# Side-chain changes in a minibinder against a MarR-type protein

The target was an HTH marR-type domain-containing protein: MDEKQHFFHIVSQTSRKFTKKFNERVSPTGLFSAQWAVIFRINQTGSCTQTELCQYLNVESPTMTRTLTRMETMGWIIRTEGKDRREKLISLSDTALKMIPLWQEEVDSFEEKTLEGIKEEDLHEAFQLLQQIIKNLDH

The starting binder, 67 residues long, was: SVREAAEEFQEKLQAAAERGGSPVEAQRLVEEFEEAAEELEDAGSAETEKLLDEADEEWVEYVRAQQ

The two are predicted to dock like this:
Amino acid sequence: MDEKQHFFHIVSQTSRKFTKKFNERVSPTGLFSAQWAVIFRINQTGSCTQTELCQYLNVESPTMTRTLTRMETMGWIIRTEGKDRREKLISLSDTALKMIPLWQEEVDSFEEKTLEGIKEEDLHEAFQLLQQIIKNLDH
Amino acid sequence: SVREAAEEFQEKLQAAAERGGSPVEAQRLVEEFEEAAEELEDAGSAETEKLLDEADEEWVEYVRAQQ
Repeated sequence: MDEKQHFFHIVSQTSRKFTKKFNERVSPTGLFSAQWAVIFRINQTGSCTQTELCQYLNVESPTMTRTLTRMETMGWIIRTEGKDRREKLISLSDTALKMIPLWQEEVDSFEEKTLEGIKEEDLHEAFQLLQQIIKNLDH
Repeated sequence: SVREAAEEFQEKLQAAAERGGSPVEAQRLVEEFEEAAEELEDAGSAETEKLLDEADEEWVEYVRAQQ
């Protein structure tokens, strides 16, 4: 197996392990990795459409629909009509907003442990490398 | 197979219902099924997507029954 194949294999395994370990560590609070990604994005913007979330998170529409349905069932999101009769706007409920500080603390602890032993300079270079790969895949 | 994973999910969800498991515990079962389905050869197939949708509907019913 050549180095390029090994690299992309490791990228795939890293993503799968991150999700599995995140959910093991954080789900006692009720939060799962896919839901945190959505919550984080909506908290930045105030509200989003499903289409905007799919585009930002690189998630297919059926998968996003299932994630949003679970979040709505848990009482974490609210859907409202847009002024232009466009796709409904999704925003965080008061319940989700109250939970964010606790979720953020757990996520920060998980991420800090996950990055243990990695120099800040190396993390920055890895970030830029992965962003360039994503940009190349978009072309 | 994805059918075997779906059957395991259904058995675990039923067992959780009988012991009064929380919505979060039930959600873990759905997430485990989705992870198993993604690792299978037929990931993304119409059958797999149908079973995932059915599992999600069962989870929603589980949560509503506890309200």

The site centred on a helical stretch of the target bearing R66, T69, R70, T73 and M74, with the loop residues G30 and F32 nearby. The binder's second helix lay against that loop and reached across to target R70, while its third helix ran along the stretch from target R66 to M74. Acidic binder side chains paired with both arginines.

All structures and effects on binding described here were computed, not measured. Each design was made from the best one so far, called the template.

## Design 1: W59->F

Binder W59, on the third helix, rested against target R70, T73 and M74. With phenylalanine there, computed binding went up sharply, and this became the template.

F59 kept the same three partners, and the gains appeared on the second helix: binder Q27 reached target M74 and hydrogen-bonded to the backbone of G30, while binder V30 met target R70. The smaller ring probably let that helix settle closer.

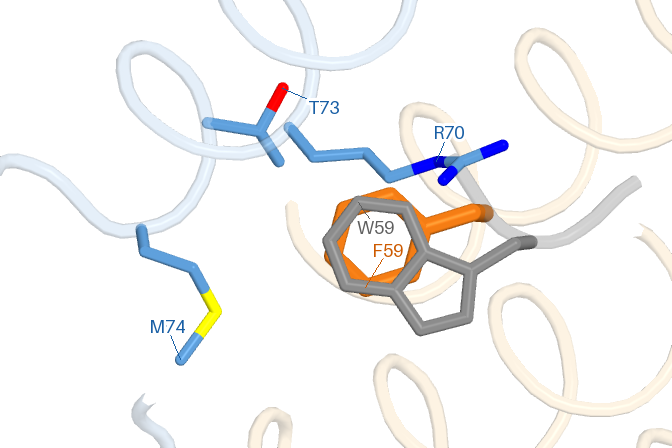
W59->F beside target R70, T73 and M74, with the old side chain gray, the new one orange and target residues blue. Dashes in these pictures mark polar contacts in a single prediction; the description keeps to bonds found in a majority of the models.

## Design 2: Q27->F/R28->L

Binder Q27 hydrogen-bonded to target Q35 and the G30 backbone and touched F32 and M74; binder R28 leaned on target F32. The pair of changes was expected to hurt and was dropped.

F27 contacted target G30, Q35, R70, M74 and W76, and L28 touched target S27 and F32. However, both hydrogen bonds were gone, and binder V24 left target G30. The ring may have been too bulky, though its effect cannot be separated from the leucine's.

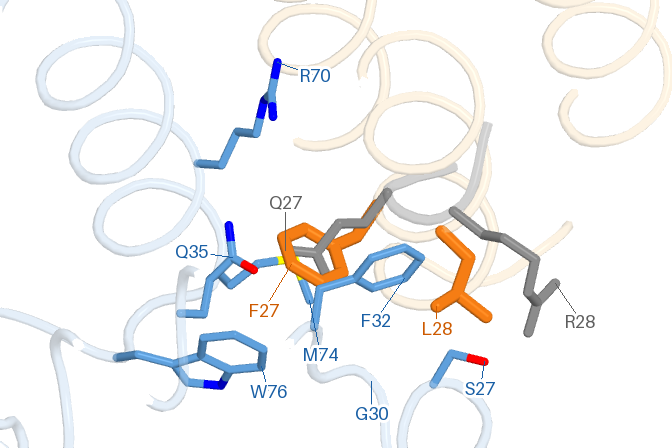
Q27->F/R28->L among target S27, G30, F32, Q35, R70, M74 and W76.

## Design 3: V24->K/Q27->M/L52->Y

Here the hydrogen-bonding Q27 was replaced along with binder V24, which touched target G30, and binder L52, which lay on target R66. Computed binding went down, so the template stayed.

K24 touched target T29 and G30, M27 touched target F32, R70 and M74, and Y52 remained on target R66. Position 27 lost its hydrogen bonds and binder E31 its packing against target R70, losses the new contacts apparently did not repay.

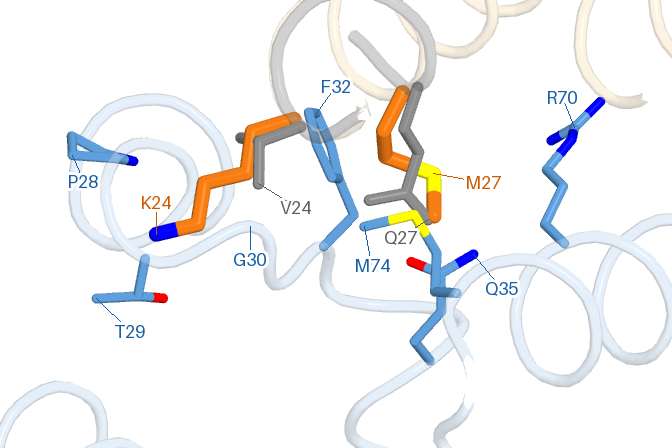
V24->K and Q27->M with target residues including T29, G30, F32, R70 and M74.

## Design 4: D56->E/V60->Y/V63->Y

Along the binder's third helix, D56 lay against target R66 and formed a salt bridge with R70, V60 grazed target T69 and T73, and V63 touched target T73. The result was expected to be a much weaker binder and was set aside.

The complex could not be modelled reliably, leaving no contacts to interpret. Crowding by two tyrosines near target T73 is one possibility.

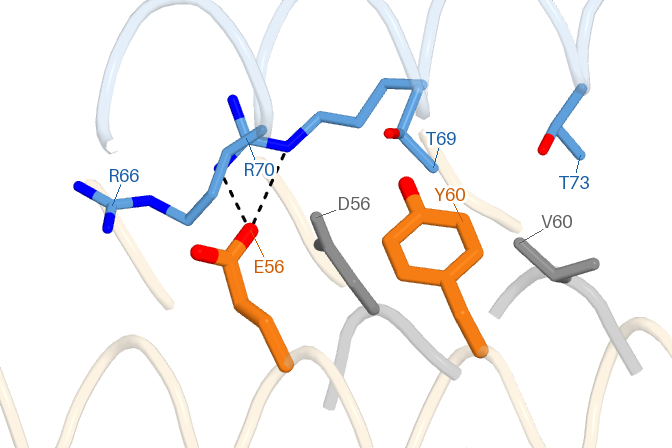
D56->E and V60->Y with target R66, T69, R70 and T73.

## Design 5: P23->L

Binder P23, early in the second helix, sat against target M74. Leucine sent computed binding down steeply, and proline was retained.

L23 still touched target M74, but binder V30 lost target R70. Proline is compact and restrains the backbone at the start of a helix, so it may have positioned the residues that followed.

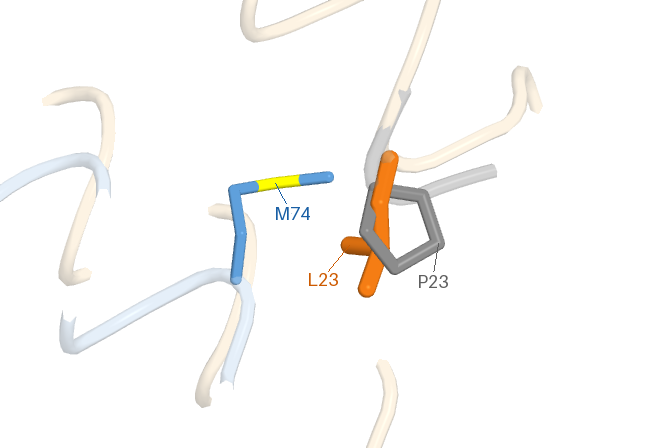
P23->L next to target M74.

## Design 6: A43->E

A43 lay in a binder loop with no lasting contact to the target. Computed binding was essentially unchanged, and the template stood. The glutamate found no steady partner either, presumably being too far from the interface to matter.

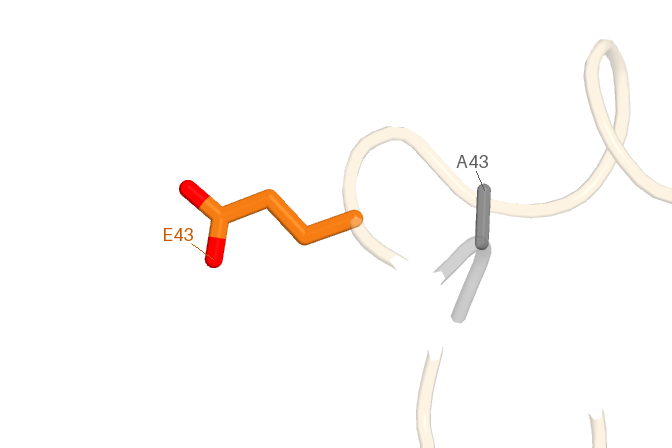
A43->E, with the old binder laid onto the new pose and no target residue near enough to draw.

## Design 7: V30->I/E34->D

Both binder residues engaged target R70, V30 by packing and E34 through a salt bridge. Changing them together was expected to hurt, and neither change was kept.

I30 and D34 preserved those interactions, but binder E31 no longer lay against the arginine. The fit around target R70 seemed sensitive even to adding or removing single carbons.

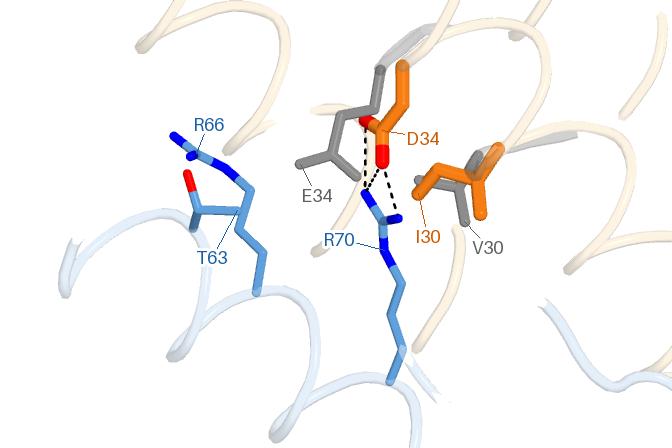
V30->I/E34->D near target T63, R66 and R70.

## Design 8: P23->Q/V60->Y

Binder P23 contacted target M74, while binder V60 only brushed target T69 and T73. Computed binding fell a long way, leaving the template in place.

Q23 still met target M74, Y60 skimmed target T73, and binder D56 traded packing for a salt bridge at target R66. These small shifts hardly explain the drop. Since leucine alone at position 23 had also been costly, losing proline is a reasonable suspect, though tyrosine may have contributed.

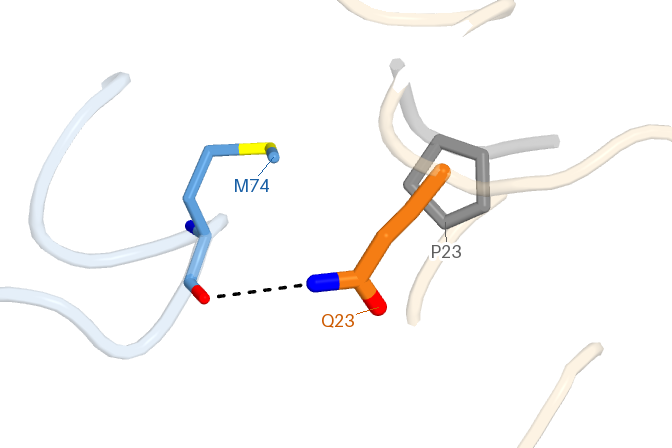
P23->Q next to target M74.

## Design 9: Q27->L/E49->D

Binder Q27 still made its hydrogen bonds to target G30 and Q35, and binder E49 formed a salt bridge with target R66. This design was expected to be a stronger binder and became the template.

D49 kept the salt bridge. L27 gave up the hydrogen bonds and nestled against target R70, M74 and W76, whose side chains offer considerable nonpolar surface. Leucine may have fitted that patch better than phenylalanine or methionine, but each came with other changes, so the credit is uncertain.

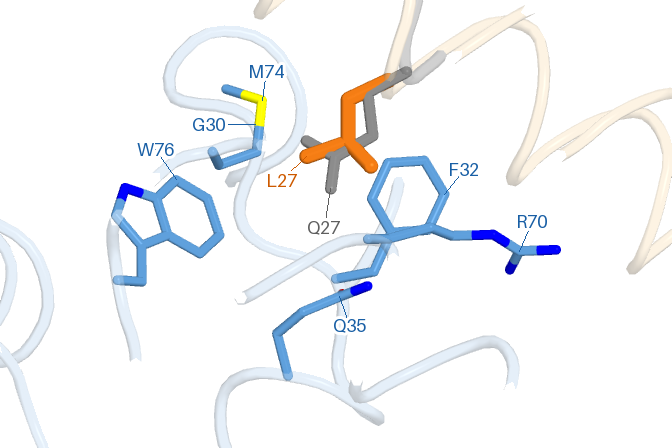
Q27->L among target G30, F32, Q35, R70, M74 and W76.

## Design 10: E35->Q/A43->E/D56->V

Binder E35 made only glancing contact with target K20 and N23, binder A43 had no steady partner, and binder D56 touched target R66 while pairing with R70. Computed binding went up, and all three changes were carried forward.

The binder's new Q35 hydrogen-bonded to target N23, and V56 fitted against target R66, T69 and R70. Arginine has a hydrocarbon stem beneath its charged tip, and valine plausibly covered those stems while other acids served the tips. A43->E had been neutral alone, which points to one or both of the other changes.

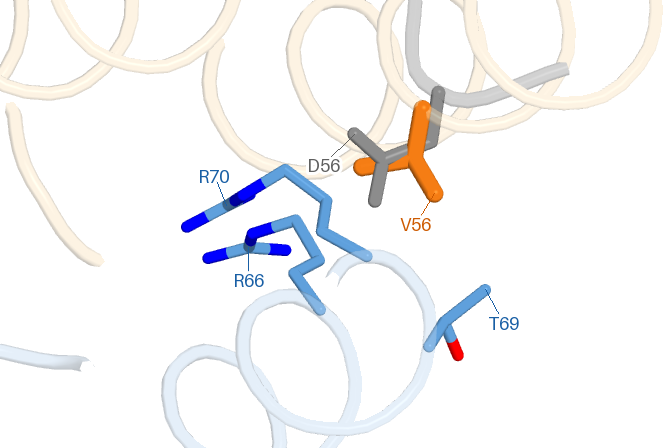
D56->V against target R66, T69 and R70.

## Design 11: L27->R/E39->R/V60->W

In the new template, binder L27 sat against target R70, M74 and W76, binder E39 paired with target K20, and binder V60 touched target T73. The combination was expected to hurt badly and was discarded.

No dependable binding arrangement emerged. Charge in a nonpolar patch, repulsion from target K20 and bulk near target T73 could each have been responsible.

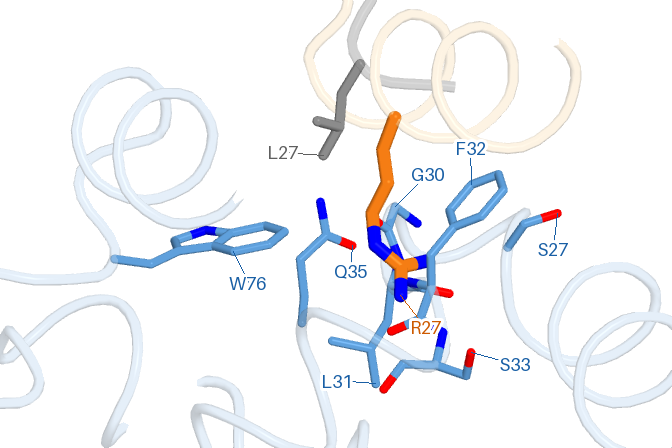
L27->R laid onto the earlier design's pose, with target residues including S27, G30, F32, Q35 and W76.

## Design 12: L52->Y/V56->A

Binder L52 and V56 both rested on target R66, with the valine also reaching target T69 and R70. Computed binding dropped heavily, and the template was kept.

Y52 stayed on target R66, but A56 made no steady contact and the binder shifted. Binder V30 and E31 lost their packing on target R70, and binder D49 its salt bridge to target R66. Alanine was probably too small to support this region, although the tyrosine may share the blame.

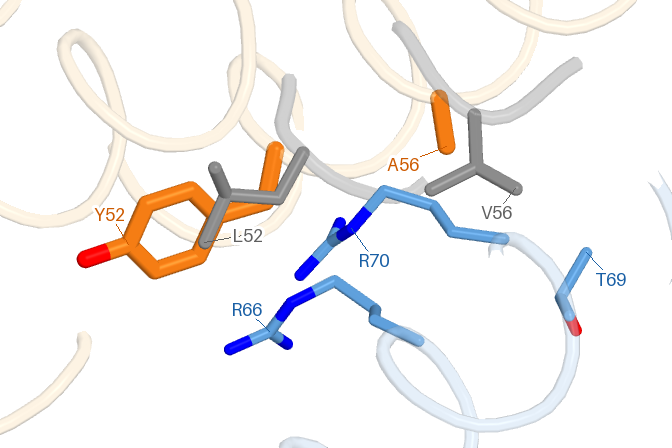
L52->Y/V56->A with target R66, T69 and R70.

## Design 13: R28->Q

Binder R28 hydrogen-bonded to the backbone of target S27 and lay on F32. Glutamine left computed binding about level and was not adopted. It made both of the same contacts, suggesting that the positive charge was dispensable.

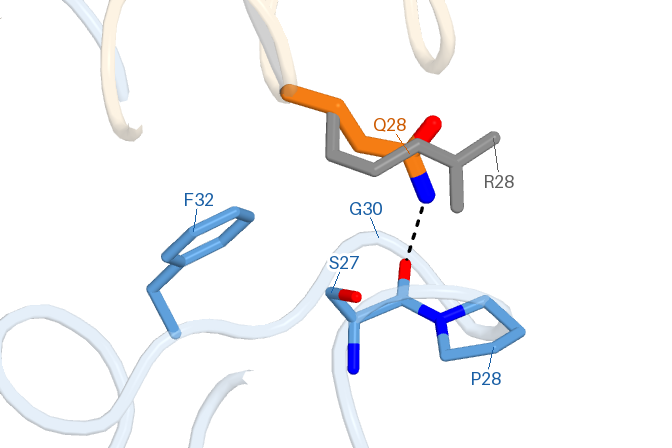
R28->Q beside target S27, P28, G30 and F32.

## Design 14: V24->I/R28->M/V56->L

Binder V24 lightly touched target G30 and M74, R28 engaged target S27 and F32, and V56 sat among target R66, T69 and R70. The three changes were expected to give a weaker binder, so the template held.

I24 remained marginal, and M28 lost the hydrogen bond and most of its contact. L56 kept valine's partners, but binder V60 came off target T73. Either the missing bond or a slight lifting of the third helix by leucine could account for the decline.

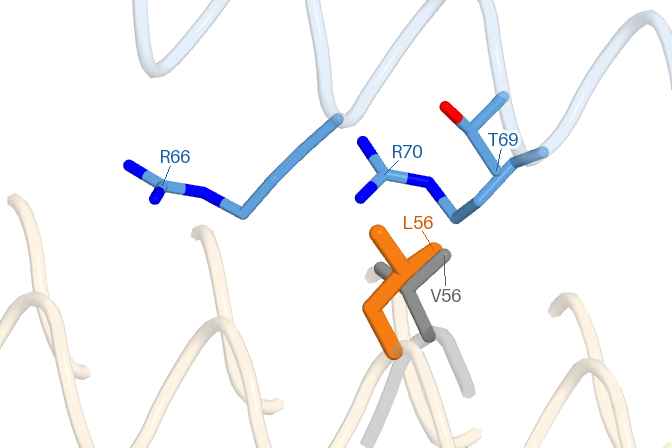
V56->L against target R66, T69 and R70.

## Design 15: R64->K

Binder R64, near the end of the third helix, had no persistent target contact. Lysine was expected neither to help nor to hurt, and arginine stayed. K64 likewise found no partner, as seems natural for a like-charged swap outside the interface.

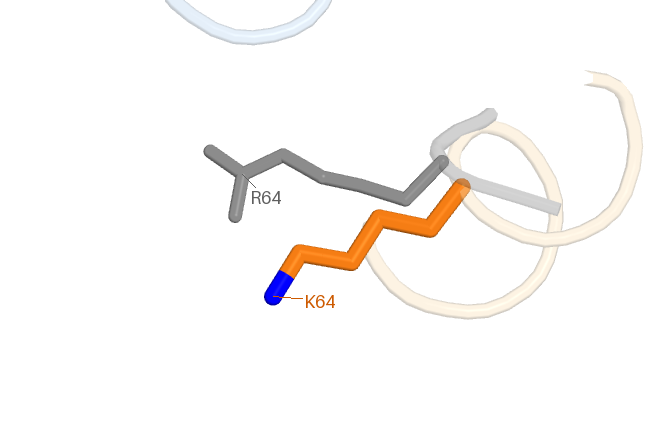
R64->K, with no target residue close enough to show.

## Design 16: F59->T

The ring of binder F59 lay across target R70, T73 and M74. With threonine, computed binding went down greatly, and the change was rejected.

T59 held none of those contacts. Binder P23 also lost target M74, L27 lost target W76, and binder Q35 lost its bond to target N23, while D49 picked up target P62. The ring apparently helped seat both helices.

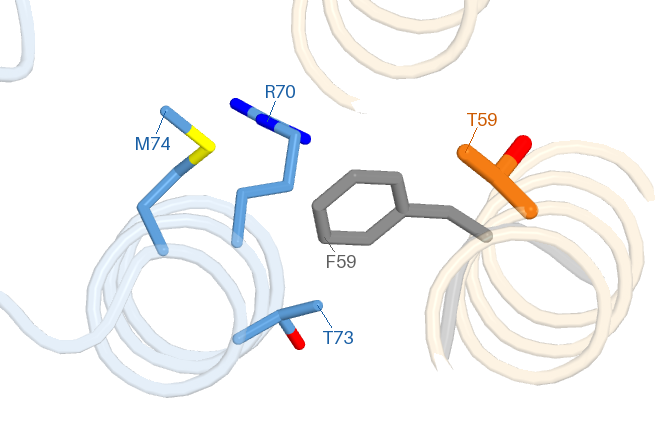
F59->T beside target R70, T73 and M74.

## The final design

The best overall was design 10, carrying Q27->L/E35->Q/A43->E/E49->D/D56->V/W59->F. Its interface was modelled with confidence, and it was expected to be a far stronger binder than the start.

Its sequence was: SVREAAEEFQEKLQAAAERGGSPVEALRLVEEFEQAAEELEDEGSAETDKLLDEAVEEFVEYVRAQQ

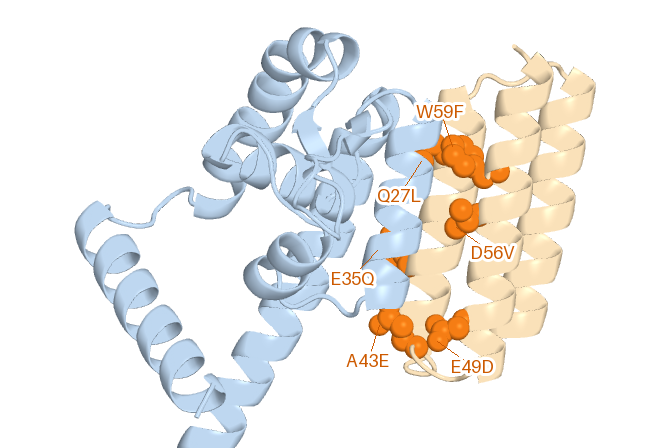
The final complex, with the target pale blue, the binder pale orange and side chains that differ from the start as orange spheres.

## What this target wants from a binder

The predictions favored a closely sized nonpolar core. At binder position 59, phenylalanine did much better against target R70, T73 and M74 than either tryptophan or threonine, and proline was preferred at 23, beside target M74. Leucine at 27 and valine at 56 completed the core with V30 and L52, though the evidence for these came from combined changes.

Around that core, the favored design placed acids against the target's basic residues: binder E31, E34, D49 and D53 around target R66 and R70, and binder E39 at target K20. Hydrogen bonds lined the rim, from binder Q35 to target N23 and from arginine or glutamine at 28 to the backbone of target S27. Binder positions 43 and 64 tolerated the changes tried.

The predictions argued most clearly against replacing binder P23 or removing the ring at 59. Less directly, they disfavored phenylalanine, methionine or arginine at 27, tyrosine at 52, alanine, leucine or glutamate at 56, and large aromatics at 60.